# Reading an antibody interface on a monooxygenase

The target was a protein from Actinomycetota annotated as an antibiotic biosynthesis monooxygenase, possibly a single domain of it. The site lay mainly on two helical stretches and a neighbouring loop, and the binder was an antibody Fv.

Target sequence: MIRSVLYLRPCADAGAEIVDFYRRHRVLERAAQQDGCLGAELQLPTKGSGDVLVTALWRDADAYRGWLDNPVRAENADVLGYLVENFDAGVSGETYEVVLRVEPR

Starting binder: VH: EVKLVESGGDLVKPGGSLKLSCAASGFTFSDYVMSWVRQTPDKRLEWVATISSSGSYTYYPDSVKGRFTISRDNAKNTLYLQMSSLKSEDTAMYYCARTLKGSLSILAYWGQGTTVTVSS VL: DIELTQSPSSLTVTAGEKVTMSCKSSQSLLYSNNVSFYLTWYQQKPGQPPKLLIYWASTRYSGVPDRFTGSGSGRDFTLTISSVQAEDLAVYYCQNFYFFILTFGAGTKLELK

A model of the two together, with the target as the first chain:
């Protein structure tokens, strides 16, 4: 299992506009339709300014590669590139192998 | 140095069509989200449309959705508003506006406007 | 749908007075503890287009005099002019952005005596 983490630095405290973009264009719902996506979330910093995080869990690296190659990601880059500092349409998040996972009781 | 010049405002009959233009200069036009905002005769401001930097996304309020189309030609540094099925309530001064970089909503520069009058 | 209610609709004051005007949102503009859909203020002088005055509730745009102060959060926002000058004769509009809808208040007209 692979966890992806995309870090979006908002221009001028525009974090709410990034969240609104994700909701308006159903970006996470589209990612969740990708084969091998196990779930996706968007996070705001709980204190101060900071990055908006886009996190998802993937069955394997090939599933995440399939999402990176999905043309829907390119459609989103026009608006996200306006809201996010140093955004590049080819930018991908960092990936992490999940080596320990615990479910709540 | 940022300059936005609207044109194409006219007197039109209800049900008619009109295309507005906004010539942009003094900045890299293709880098900016652009909007149209109108001011009705009672001085109320109403948002009309927003278009993304490349033109891939457009946004409208329900009051004009399906009747108005925002577009842009980045090679000509020009923003457009195609209006159809015009109604008397569309009578207004129409402003071209450039957003503040990094925001879809903060309108940093406004043109002088062009007047549209919809009357029998 | 967000409604913005500005009050008062008009004010008449003498130069040098402190002025406070209100913009009230029908829904909270807070998204989280430290992130919100903040309010924008515009100034429109007679015969001119609107000009950006304040954004993110309290950030003055470049070139805006420090006598203009924006404050508030959630539902309640205030524009204050600490010492009104003759060139401040204008209508002041608040504006929000919420779920890709830009909404303007009806404006507060400032007149000088």

All structures and binding outcomes here came from computational prediction, and none was measured. Numbering runs sequentially along each chain, without an antibody numbering scheme.

At the start, the heavy chain mainly faced the target helix carrying D78 and Y82, while the light chain mainly faced the one carrying E17 and D20. Each step tested one mutation against the current lead, initially this starting design.

## 1. Heavy-chain S103W

S103, in CDR-H3, hydrogen-bonded to target E17. With S103W, predicted binding went sharply downward, and the mutation was dropped. No reliable pose emerged. Tryptophan probably brought too much bulk to a spot that had held a small hydroxyl.

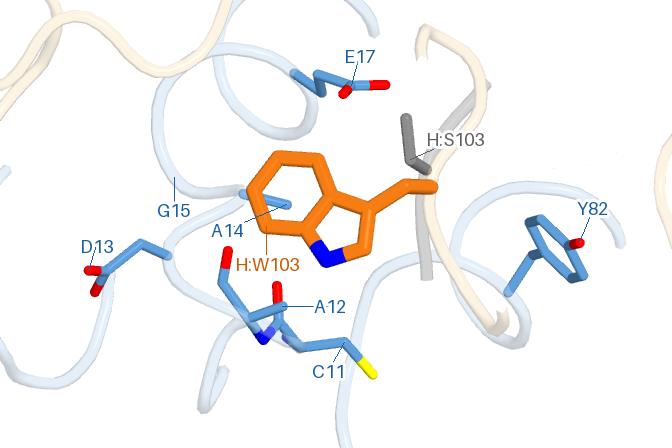
Heavy-chain S103W overlaid on the lead's pose near target E17 and Y82, with the old side chain gray, the new one orange and target residues blue. Throughout, dashed lines are the polar contacts of just the one model drawn; a bond that most other predictions lack is treated as absent in the text.

## 2. Heavy-chain K101F

K101, also in CDR-H3, lay against target Y82. For the K101F variant, predicted affinity fell far below that of the current lead. The model could not place this binder with confidence, so the cause remained unclear. A ring beside a tyrosine can pack well, but perhaps this loop needed lysine's flexibility or charge.

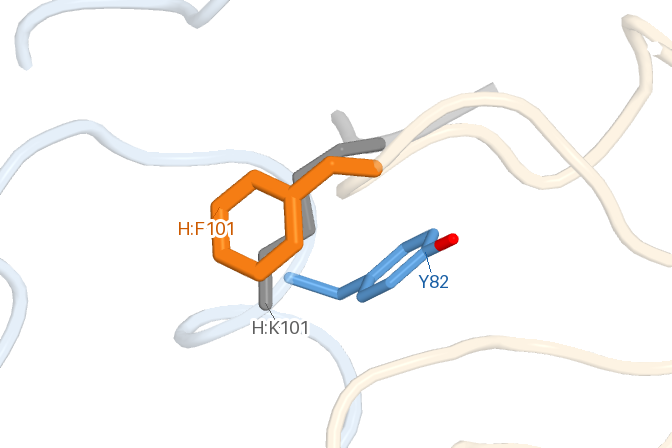
Heavy-chain K101F overlaid on the lead's pose beside target Y82.

## 3. Light-chain N34D

N34, in CDR-L1, hydrogen-bonded to the backbone of target P45 and G48 and rested on T46 and K47. Per the model, N34D probably lowered affinity greatly, and it was discarded. The pose became uncertain. Asparagine can donate hydrogen bonds to backbone carbonyls, whereas charged aspartate cannot, which may explain the loss.

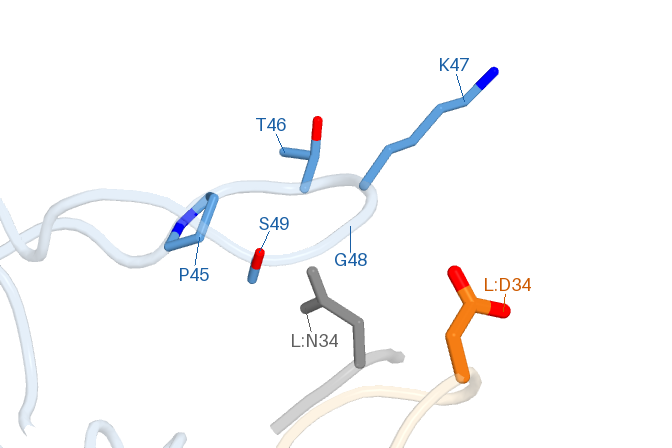
Light-chain N34D overlaid on the lead's pose near target residues P45 to S49.

## 4. Heavy-chain Y57R

Y57, in CDR-H2, packed against target H25, E75, N76 and V79, and hydrogen-bonded to N76 and the E75 backbone. Carrying Y57R, the binder was predicted to be much weaker, so the starting design remained the lead. No dependable pose was found. Despite the acidic E75 nearby, a flexible cation was apparently a poor substitute for a flat ring.

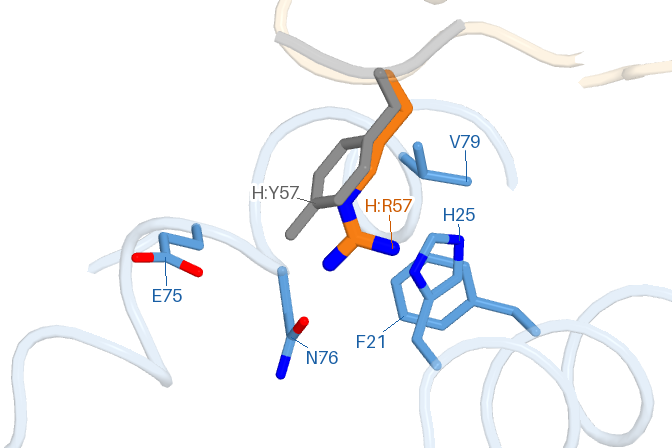
Heavy-chain Y57R overlaid on the lead's pose among target F21, H25, E75, N76 and V79.

## 5. Heavy-chain S54K

S54, in CDR-H2, hydrogen-bonded to target D78 through both side chain and backbone. The S54K variant's computed affinity was higher, and it became the current lead.

K54 kept the backbone bond and lay against D78, while heavy-chain S53, G55 and S56 gained hydrogen bonds to the same aspartate. Heavy-chain Y57 lost its E75 backbone bond and its packing on N76, and light-chain Y31 lost a bond to target R23. The tighter wrap around D78, plausibly helped by lysine's positive charge, seemed to outweigh these losses.

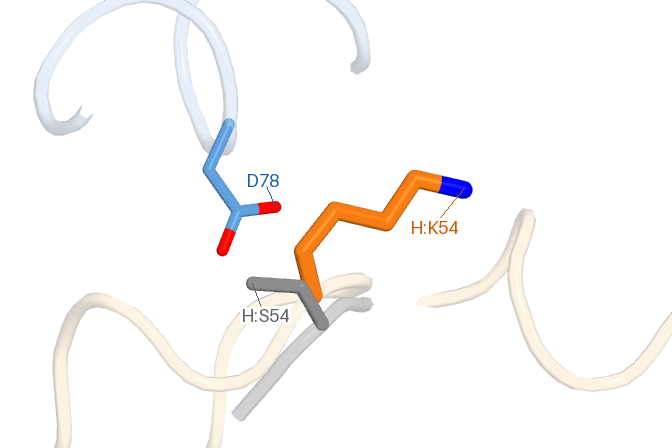
Heavy-chain S54K beside target D78.

## 6. Heavy-chain Y57N

Y57 now packed against target F21, H25, E75 and V79 and still hydrogen-bonded to N76. The binder with Y57N was expected to bind far less avidly than the current lead and was set aside.

N57 kept the N76 bond and touched V79 but no longer reached F21, H25 or E75. Backbone bonds from heavy-chain S53, G55 and S56 to D78 also disappeared. Together with step 4, this suggested that the ring both covered the surface and steadied the loop.

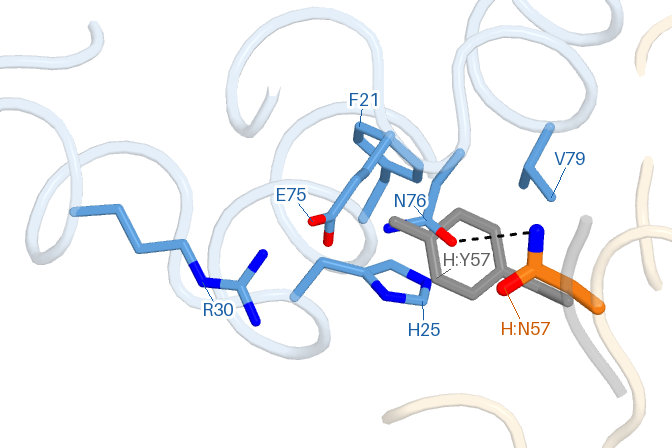
Heavy-chain Y57N near target F21, H25, E75, N76 and V79.

## 7. Heavy-chain K54G

K54 lay against target D78 and bonded to it through its backbone. With K54G, predicted binding moved downward, so lysine stayed. Glycine retained the backbone bond, but the packing went, as did the bond from heavy-chain S53 to D78. Lysine's advantage over both serine and glycine therefore probably came from its length, its charge or both.

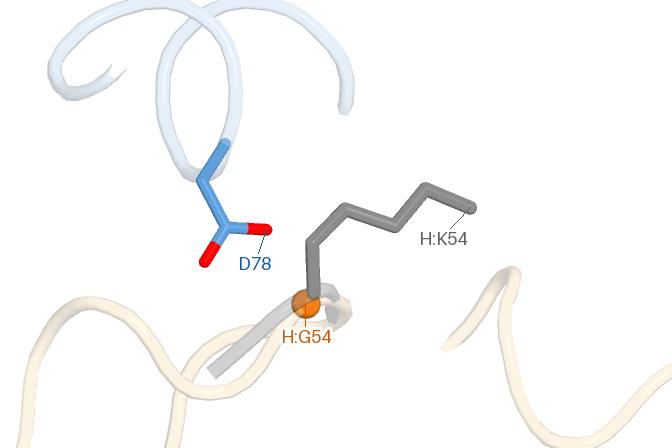
Heavy-chain K54G beside target D78.

## 8. Light-chain F37S

F37, in CDR-L1, had touched target A16 and D20 at the start but made no consistent contact in the current lead. For the F37S variant, modelled affinity stayed about level, and the lead was unchanged. Serine made no lasting contact either, although a few contacts shifted elsewhere. The ring apparently contributed little in this pose.

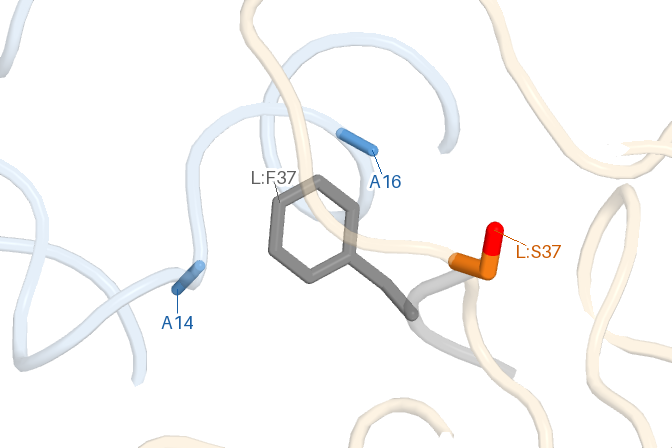
Light-chain F37S near target A14 and A16.

## 9. Heavy-chain S53K

S53, in CDR-H2, bonded to target D78 through its backbone. Per the model, S53K probably reduced affinity severely, and it was not kept. The backbone bond survived, but the binder's pose shifted. Possibly there was no room for a long side chain here, even though lysine had suited the very next position.

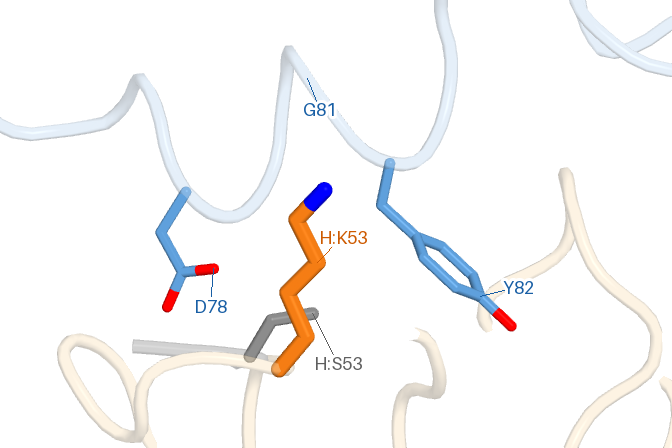
Heavy-chain S53K near target D78, G81 and Y82.

## 10. Heavy-chain D31F

D31, in CDR-H1, only grazed target Y82. Carrying D31F, the binder was predicted to be about as strong as the current lead, which stayed in place. Phenylalanine likewise made only marginal contact, so this position was probably too peripheral for its chemistry to matter much.

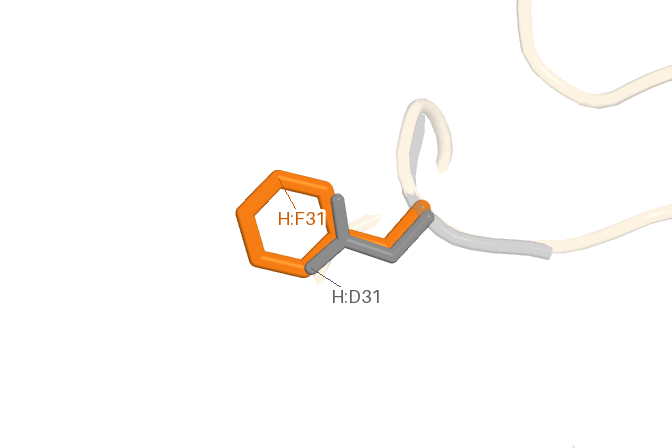
Heavy-chain D31F, with no target residue close enough to be drawn.

## 11. Heavy-chain Y59F

Y59, in CDR-H2, packed against target H25 and hydrogen-bonded to it. The Y59F variant's computed affinity was far lower, and tyrosine was retained. The model gave no trustworthy pose. Because the mutation removed only the hydroxyl, the bond to H25 was the likeliest missing ingredient.

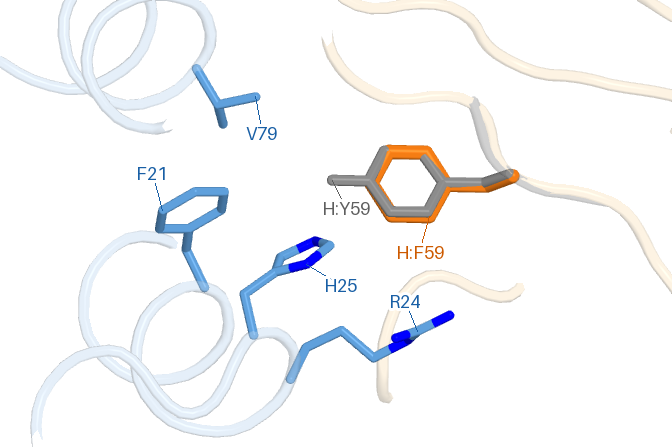
Heavy-chain Y59F overlaid on the lead's pose near target F21, R24, H25 and V79.

## 12. Heavy-chain Y32G

Y32, in CDR-H1, rested against target Y82. The binder with Y32G was expected to bind about as avidly as the current lead and did not replace it.

Glycine scarcely reached Y82. Heavy-chain L100 lost its backbone bond to that residue, while heavy-chain K101 gained a bond to the target G81 backbone. Either the ring added little or the rearrangement compensated for it.

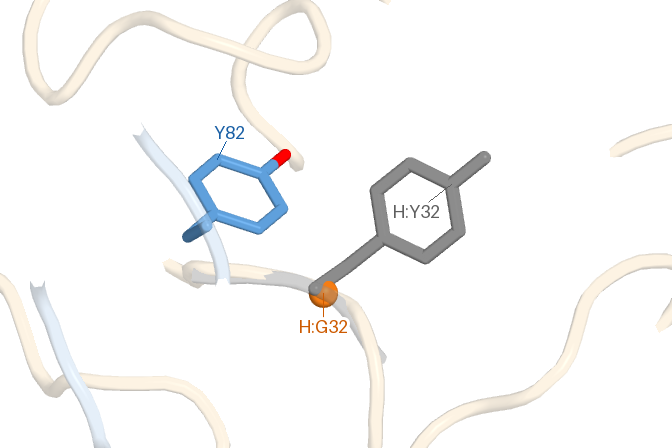
Heavy-chain Y32G beside target Y82.

## 13. Heavy-chain V33W

V33, in CDR-H1, also packed against target Y82. With V33W, the predicted direction of binding was downward, and valine stayed.

Tryptophan reached both V79 and Y82. However, heavy-chain Y57 lost its bond to N76, T99 its backbone bond to Y82, and L104 its packing on V79. The large ring seemed to gain contact by displacing its neighbours.

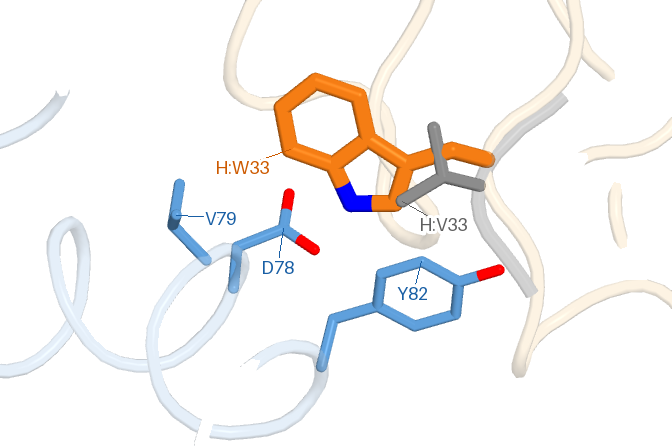
Heavy-chain V33W near target D78, V79 and Y82.

## 14. Light-chain Y31R

Y31, in CDR-L1, lay against target A16 and V19. For the Y31R variant, predicted affinity rose, making it the current lead.

Arginine kept the A16 contact, formed a salt bridge with E17 and hydrogen-bonded to the D13 backbone. The heavy chain also rearranged around target Y82: S103 and L104 gained contacts, G102 changed its bonding, Y32 lost its packing and T99 lost a backbone bond. A long, positive hydrogen-bond donor probably suited this acidic patch better than tyrosine did.

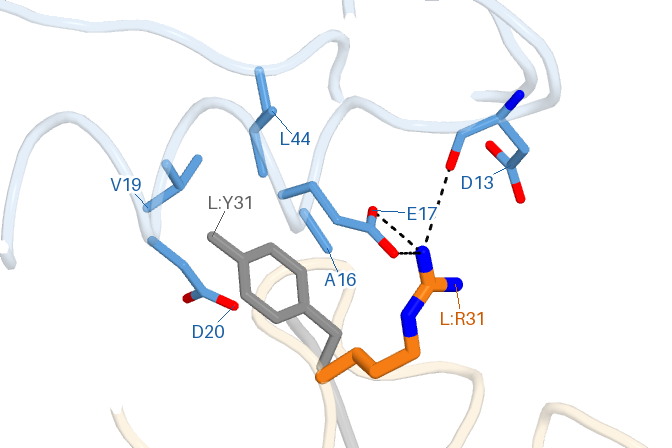
Light-chain Y31R near target D13, A16, E17, V19 and D20.

## 15. Heavy-chain T99S

T99, in CDR-H3, hydrogen-bonded to target Y82. Per the model, T99S probably left affinity about unchanged, and it was not adopted. Serine kept a hydroxyl yet hardly touched Y82. The bond thus appeared dispensable, perhaps because several neighbours also held that tyrosine.

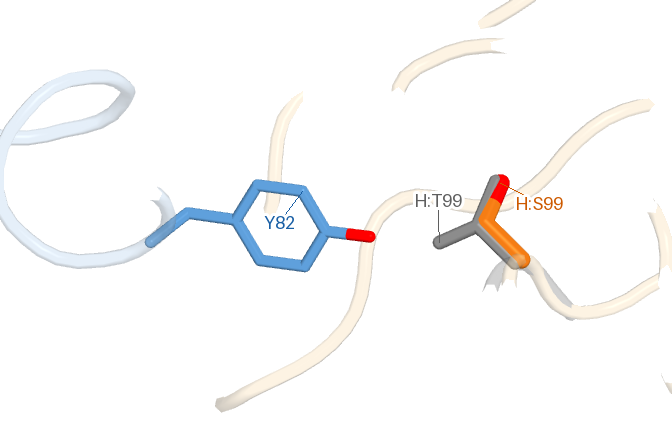
Heavy-chain T99S beside target Y82.

## The resulting design

The best design combined heavy-chain S54K with light-chain Y31R. It was predicted to bind far better than the starting design, with a confidently modelled interface.

Final binder: VH: EVKLVESGGDLVKPGGSLKLSCAASGFTFSDYVMSWVRQTPDKRLEWVATISSKGSYTYYPDSVKGRFTISRDNAKNTLYLQMSSLKSEDTAMYYCARTLKGSLSILAYWGQGTTVTVSS VL: DIELTQSPSSLTVTAGEKVTMSCKSSQSLLRSNNVSFYLTWYQQKPGQPPKLLIYWASTRYSGVPDRFTGSGSGRDFTLTISSVQAEDLAVYYCQNFYFFILTFGAGTKLELK

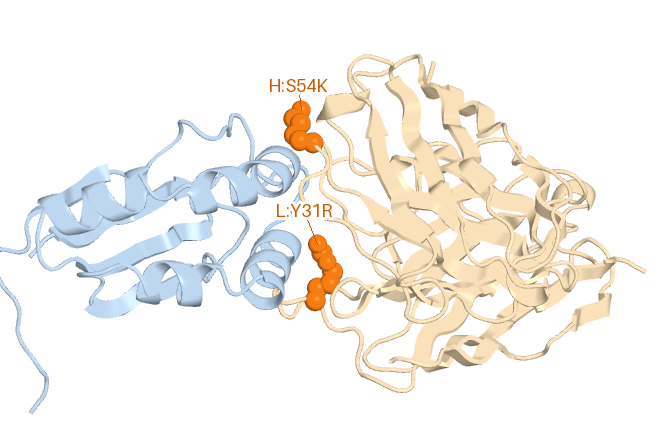
The whole final complex, with the target pale blue, the binder pale orange and side chains that differ from the start shown as orange spheres.

## What this target wants

The predictions favored positive side chains at two acidic spots: lysine at heavy-chain 54, within a loop wrapping target D78, and arginine at light-chain 31, paired with target E17. They also favored tyrosine at heavy-chain 57, apparently for its ring, and at 59, apparently for its hydroxyl. Target Y82 was held by compact heavy-chain V33 and by CDR-H3, where K101 and small S103 were preferred to the aromatics tried. Light-chain F99 and F100 covered target R24, with F100 also reaching D20 and F21, though neither was varied.

Heavy-chain 31, 32 and 99 and light-chain 37 tolerated the substitutions tested. The predictions argued against tryptophan at heavy-chain 33 or 103, against aspartate at light-chain 34 in the starting pose, and against adding positive charge merely because an acid lay nearby, as at heavy-chain 53 and 57.